Researcher: The target is a DUF3509 domain-containing protein from Pseudomonas: MNTYLAQLAVEVAERYVIQTERHAEGLSISCRDLKGNLVASRILTAKQLRNASLVSLVMADLKSVLLAPQPLPPITPLPESLHPSAS

The starting binder is a nanobody, numbered sequentially along its chain: EVQLVESGGGLVQAGDSLRLSCTASGRTFSNYIVAWFRQAPGKEREFVSVITVSSGSTDYADSVRGRFSISADSAKNTVYLQMNSLKPEDTAVYYCAVVRVEVRSGSLYTGNKAHWGQGTQVTVSS

Structure prediction before any mutation:
Amino acid sequence: MNTYLAQLAVEVAERYVIQTERHAEGLSISCRDLKGNLVASRILTAKQLRNASLVSLVMADLKSVLLAPQPLPPITPLPESLHPSAS
Amino acid sequence: EVQLVESGGGLVQAGDSLRLSCTASGRTFSNYIVAWFRQAPGKEREFVSVITVSSGSTDYADSVRGRFSISADSAKNTVYLQMNSLKPEDTAVYYCAVVRVEVRSGSLYTGNKAHWGQGTQVTVSS
């Protein structure tokens, strides 16, 4: 699990910072640029985390988004993923 | 300001083993992700292996899985890449790269810089 993010962190260093939060309900992944702006996020439930193939797909998708600089269509996959545990 | 010293590259025959080392100076590796990448002539740089030193979690590219093993020796501030059953296709310059990590209350934060070694040549003759 952390190893997919470890590879990604090395590849996107100098452009993005990765934060992960482990919860009882799952894992939250937040990717921010160097100014602190959120540019991508993904959430995996505890059940999904036990599915290695699904985890690989989510990580590959995240990597593709961060490493493929192309004109972005409006990509707002999950507005509720913007609810941090700040409360 | 971590400085990396890579060693262990060389010329070997197919089927041989070789061990690469990546030693950090100035800082301990305990809060680092350490990765090996390689670049063959005329090809894109590719991922080989990674270790998160604090947890010991490791991963490998499919092309090397089962033949290569990454490990850390925290006392020596060194990460090793053991390369067994070497093939001519493994011929490349191997680079060590590191990114700092902090873990707080179940949150992992990566650093915003990668430090790369100068590379060490591995040549596997058939």

Where does it sit?

Modeller: The structures and binding effects are all predictions and may be mistaken. The nanobody covers a target helix, around T3 to E11, and a strand, V17 to R22. Its I33, A35, F37, F47, V50, D59 and V99 rest on the helix. In CDR3, the backbones of L108, T110 and N112 hydrogen-bond to the target's T20, I18 and E14.

Researcher: How does G106N, in the binder's CDR3, affect recognition of the target?

Modeller: Predicted recognition looks essentially the same. Glycine only grazes the target's E21, while asparagine hydrogen-bonds to the backbone of the target's R22. Those bonds bring no evident gain, so the starting sequence remains the working design.

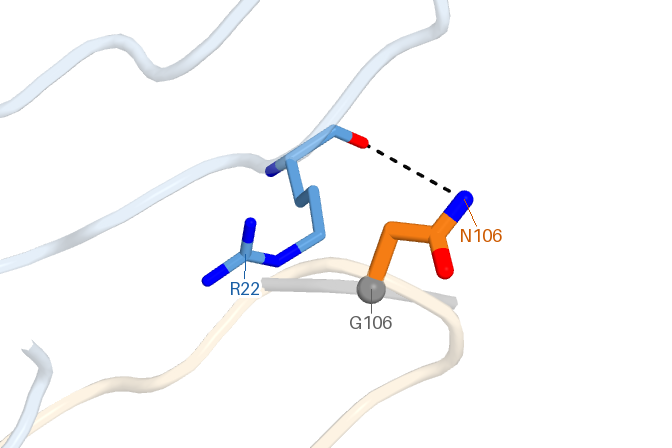
G106N beside the target's R22, with the old side chain gray, the new one orange and target residues blue. Only one of the repeated predictions is pictured each time, with dashes for its possible hydrogen bonds; some don't hold up in repeat predictions, and the text doesn't count them.

Researcher: Does K113V, also in CDR3, improve or worsen binding?

Modeller: It worsens predicted binding sharply, leaving no reliable pose, and is dropped. Lysine only brushes the target's A13 and E14. Its positive charge may suit that glutamate, but such light contact hardly explains the loss.

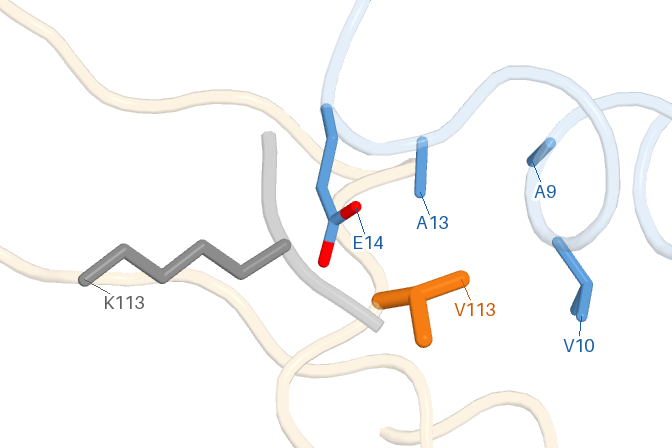
K113V laid onto the earlier pose, near the target's A13 and E14.

Researcher: What happens with I33Q in CDR1 and Y109H in CDR3?

Modeller: Binding likely falls a long way, and both are discarded. I33 lies against the target's A6 and V10, and Y109 hydrogen-bonds to its Q19. The variant has no dependable pose. Polar glutamine may suit that nonpolar patch poorly, though either mutation could be responsible.

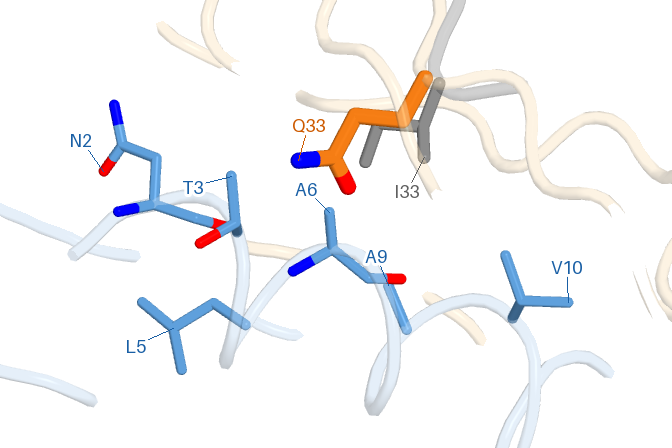
I33Q laid onto the earlier pose, by the target's A6 and V10.

Researcher: Could you help me understand the effect of V101L in CDR3?

Modeller: Predicted recognition improves. Valine makes no lasting contact, whereas the longer leucine reaches the target's M1, plausibly covering some of its hydrophobic side chain. This becomes the working design.

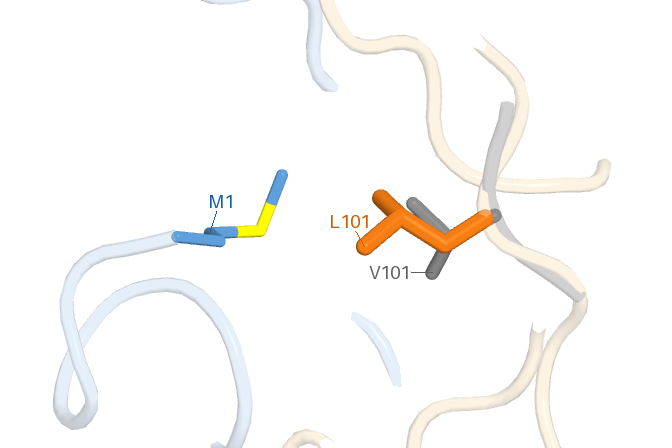
V101L beside the target's M1.

Researcher: Do L108V and Y109S, both in CDR3, help or hurt?

Modeller: Neither; the prediction looks neutral, so the working design stands. Like leucine, V108 touches the target's M1 and bonds to its T20 backbone. S109 still touches Q19 but loses tyrosine's hydrogen bond. New contacts may compensate: the binder's G106 pairs with the target's R22, and its framework W116 meets V10.

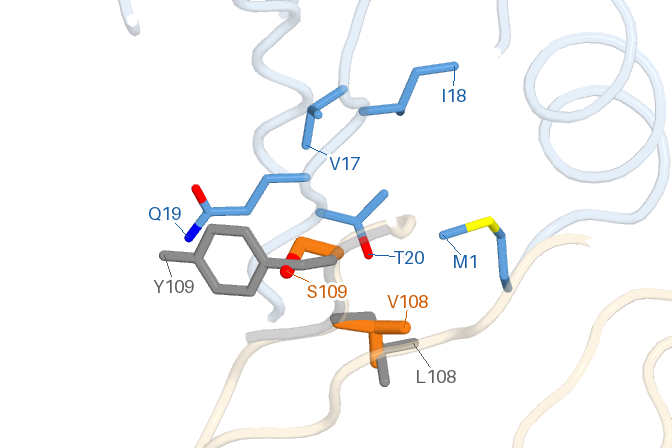
L108V and Y109S by the target's M1, Q19 and T20.

Researcher: What happens to binding with L108F and G111A in CDR3?

Modeller: It likely drops steeply, with no trustworthy pose, so neither stays. L108 contacts the target's M1 and T20, while G111 has no steady partner. The phenyl ring may be too bulky, or the loop may need glycine's backbone freedom.

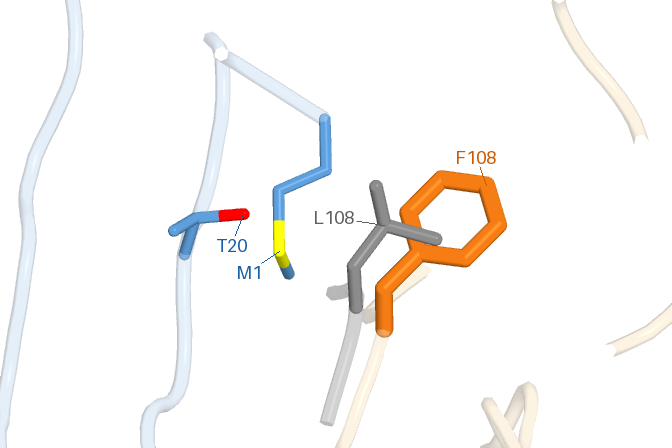
L108F laid onto the earlier pose, by the target's M1 and T20.

Researcher: How does recognition respond to Y109W with T110I in CDR3?

Modeller: It suffers badly in the prediction, and the pair is set aside. Y109 bonds to the target's Q19. T110 nestles against M1, A9 and I18, and bonds to the I18 backbone through its own backbone and apparently its hydroxyl. No convincing pose remains. Isoleucine lacks that hydroxyl, although tryptophan's bulk could also matter.

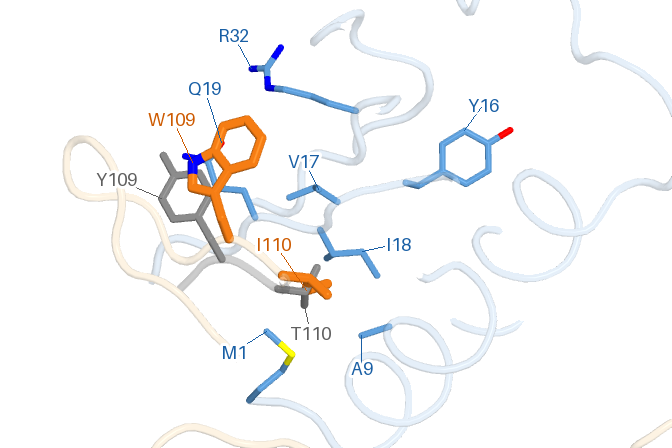
Y109W and T110I laid onto the earlier pose, near the target's A9, I18 and Q19.

Researcher: Is binding better or worse with S107P and L108I in CDR3?

Modeller: Much worse, as modelled, so we keep neither. S107 touches the target's Q19 and L108 pairs with its T20, but the variant cannot be placed reliably. Proline restricts the backbone and has no amide hydrogen, which could disturb this strand-like pairing. Isoleucine's share is unknown.

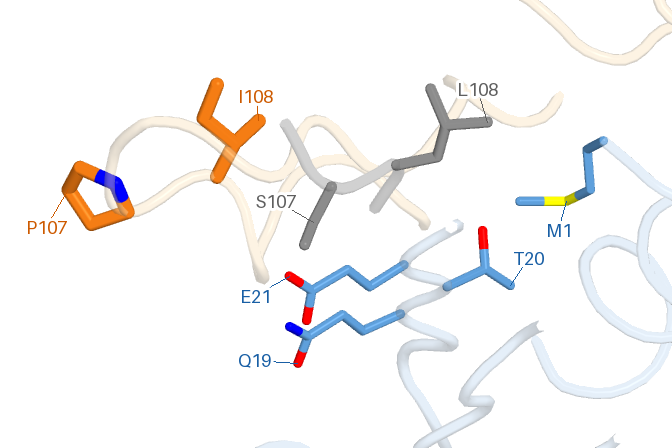
S107P and L108I laid onto the earlier pose, along the target's Q19, T20 and E21.

Researcher: What about I33E in CDR1 with S107E in CDR3?

Modeller: Binding likely goes far down, no credible pose emerges, and both are dropped. One glutamate replaces a hydrophobic contact with the target's A6. The other replaces a serine touching Q19, near the target's acidic E21. Burying a charge or bringing like charges together could each be costly.

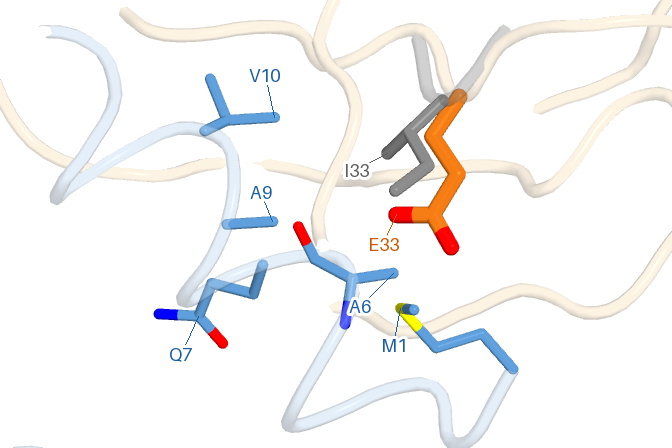
I33E laid onto the earlier pose, near the target's A6 and V10.

Researcher: What do S107N and Y109F in CDR3 do to recognition?

Modeller: Predicted recognition suffers greatly, so the working design is unchanged. The binder's residue 107 shifts from the target's Q19 to E21. F109 still leans on Q19 but lacks the hydroxyl to bond with it, and the binder's W116 meets V10. The same bond disappears in the neutral Y109S variant, so the contacts don't fully explain this.

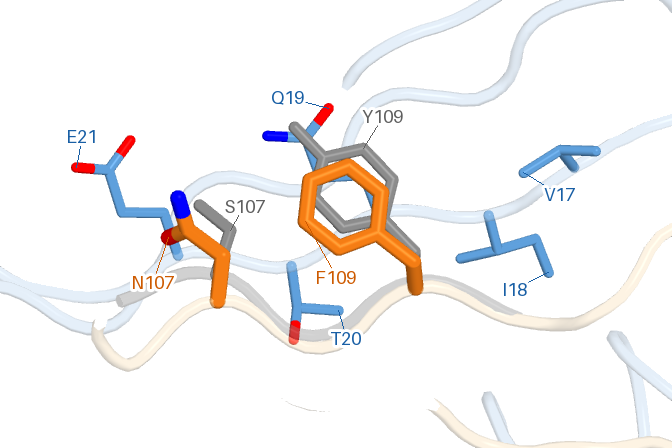
S107N and Y109F by the target's Q19 and E21.

Researcher: Do V50T in CDR2 and V99W in CDR3 improve or worsen binding?

Modeller: They are predicted to worsen it markedly and are left out. V50 rests on the target's A6 and Q7, and V99 on its V10; the variant finds no secure pose. Threonine adds polarity and tryptophan considerable bulk, either of which might spoil a close fit against the helix.

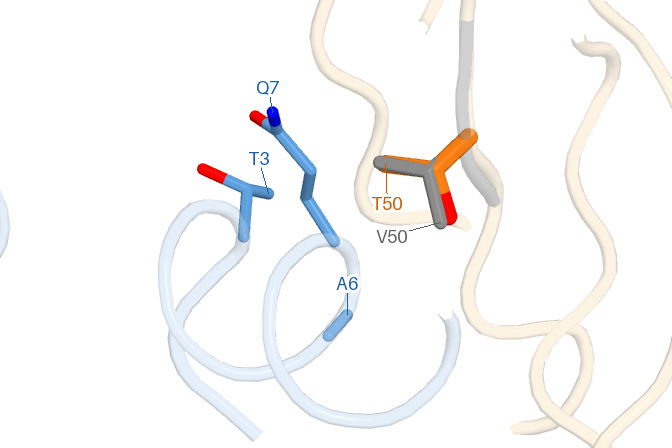
V50T laid onto the earlier pose, by the target's T3, A6 and Q7.

Researcher: What happens with I33Y in CDR1 and D59G in CDR2?

Modeller: Binding likely falls heavily, again without a reliable pose, and neither is kept. Tyrosine may crowd the target's A6, where isoleucine fits, while glycine removes the side chain touching its T3. The two effects can't be separated.

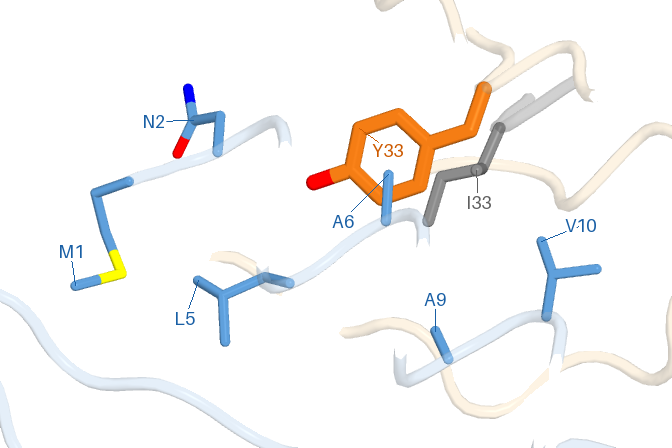
I33Y near the target's A6, A9 and V10.

Researcher: How do S107R and Y109T in CDR3 affect recognition?

Modeller: It improves in the prediction, and both enter the working design. Arginine keeps serine's contact with the target's Q19 and adds a salt bridge to E21. Threonine preserves the Q19 hydrogen bond with a smaller side chain. The binder's D59 also gains a hydrogen bond to T3, and its G106 a backbone bond to R22. Charge pairing is a plausible contributor, though it isn't isolated.

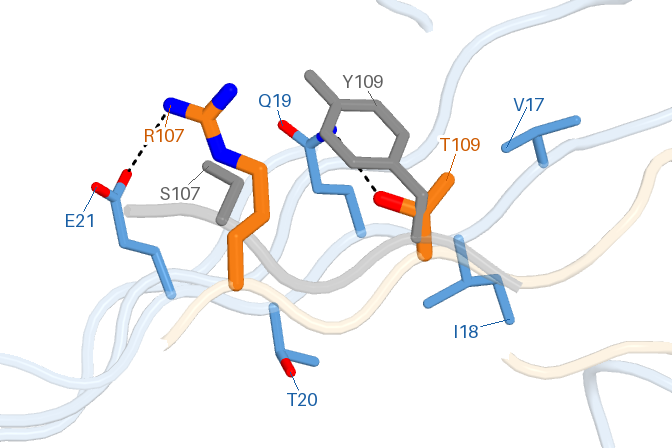
S107R and Y109T by the target's Q19 and E21.

Researcher: Do A35D in CDR1 and K113H in CDR3 help or hurt?

Modeller: They hurt predicted binding severely and are discarded. A35 sits against the target's V10, and K113 skims its A13 and E14. The new pose is too uncertain to read. Aspartate would put charge against a hydrophobic residue, and histidine would lose most of the positive charge near E14.

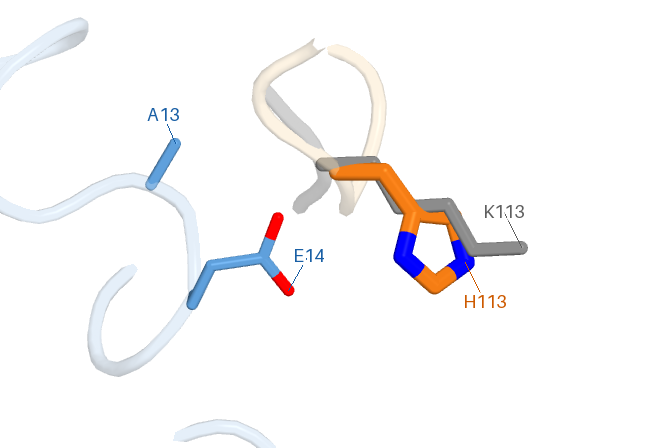
K113H laid onto the earlier pose, near the target's A13 and E14.

Researcher: What happens to binding with T52I in CDR2 and G106N in CDR3?

Modeller: It likely goes up, and both join the working design. Threonine scarcely reaches the target's M1 and A6, whereas hydrophobic isoleucine settles against M1, T3 and A6. N106 retains glycine's backbone pairing with the target's R22 and adds further bonding and packing there. G106N alone looks neutral in the first round, which points toward T52I, but the surrounding sequence has since changed.

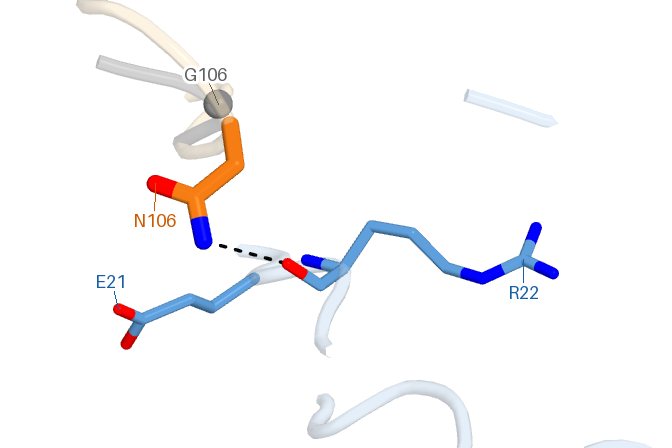
G106N by the target's E21 and R22, with the old binder laid onto the new pose.

Researcher: What is the effect of N106Y and N112Y in CDR3?

Modeller: Predicted recognition suffers badly, so both asparagines stay. Y106 loses the bonds to the target's R22 and finds no stable replacement. Y112 loses the backbone bond to E14 and only grazes V17. The large rings may dislodge both ends of the paired segment.

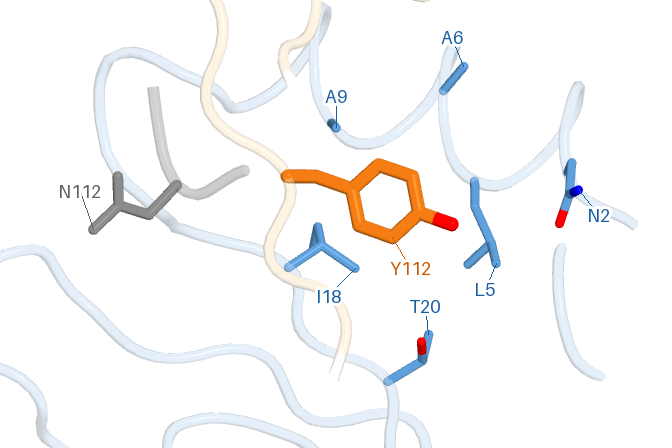
N112Y with the target's L5, A9, I18 and T20, the old binder laid onto the new pose.

Researcher: Do L108V and N112Q in CDR3 improve or worsen binding?

Modeller: They improve predicted binding and are carried forward. V108 keeps leucine's contacts with the target's M1 and T20. Q112 keeps the E14 backbone bond and, being longer, reaches the target's V17 and L34, although the binder's D59 loses its hydrogen bond to T3. The added reach may explain the gain, but glutamine isn't tested alone.

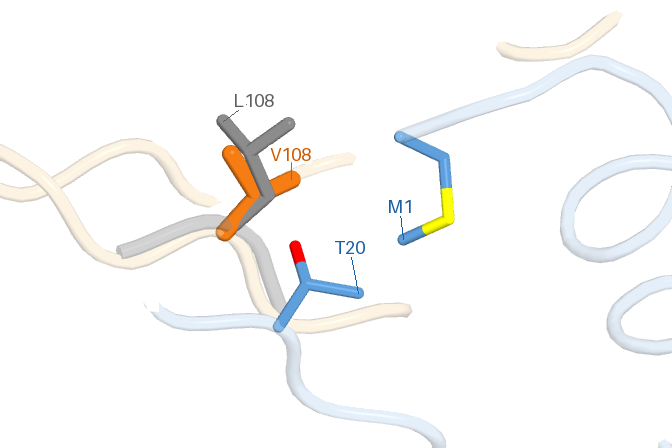
L108V by the target's M1 and T20.

Researcher: Which design is best overall?

Modeller: This latest one, carrying T52I, V101L, G106N, S107R, L108V, Y109T and N112Q. It is predicted to bind far better than the start, with a confidently modelled interface: EVQLVESGGGLVQAGDSLRLSCTASGRTFSNYIVAWFRQAPGKEREFVSVIIVSSGSTDYADSVRGRFSISADSAKNTVYLQMNSLKPEDTAVYYCAVVRLEVRSNRVTTGQKAHWGQGTQVTVSS

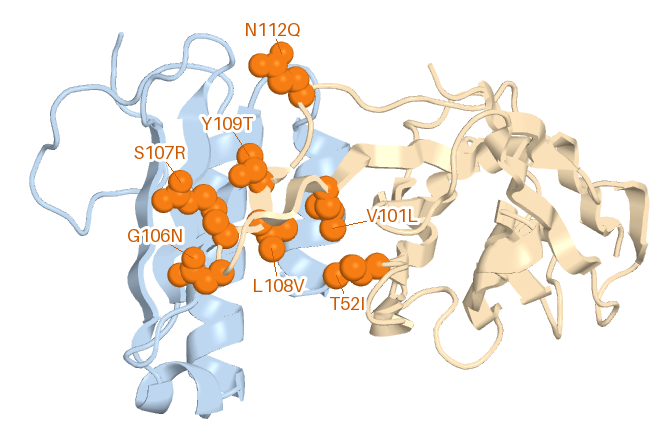
The final complex, with the target pale blue, the binder pale orange and side chains that differ from the start as orange spheres.

Researcher: What does this target want from a binder?

Modeller: Against its helix, the predictions favor small to medium hydrophobic side chains: the binder's I33, A35, V50, I52 and V99, flanked by framework F37, F47 and W116. Leucine at 101 helps when introduced, though its contact with the target's M1 isn't evident in the final complex.

Along the strand and adjoining loop, they favor a CDR3 whose backbone pairs with the target's R22, T20, I18 and E14. The preferred binder side chains are asparagine or glycine at 106, arginine at 107 facing E21, valine or leucine at 108, threonine at 109 and 110 for hydrogen bonding, and glutamine at 112. G111 and K113 are best retained.

They disfavor charged, polar or bulky replacements against the helix's nonpolar patch, proline or negative charge at 107, and new large rings along the paired segment. Most of those warnings come from paired mutations, so the blame on any one residue remains an inference.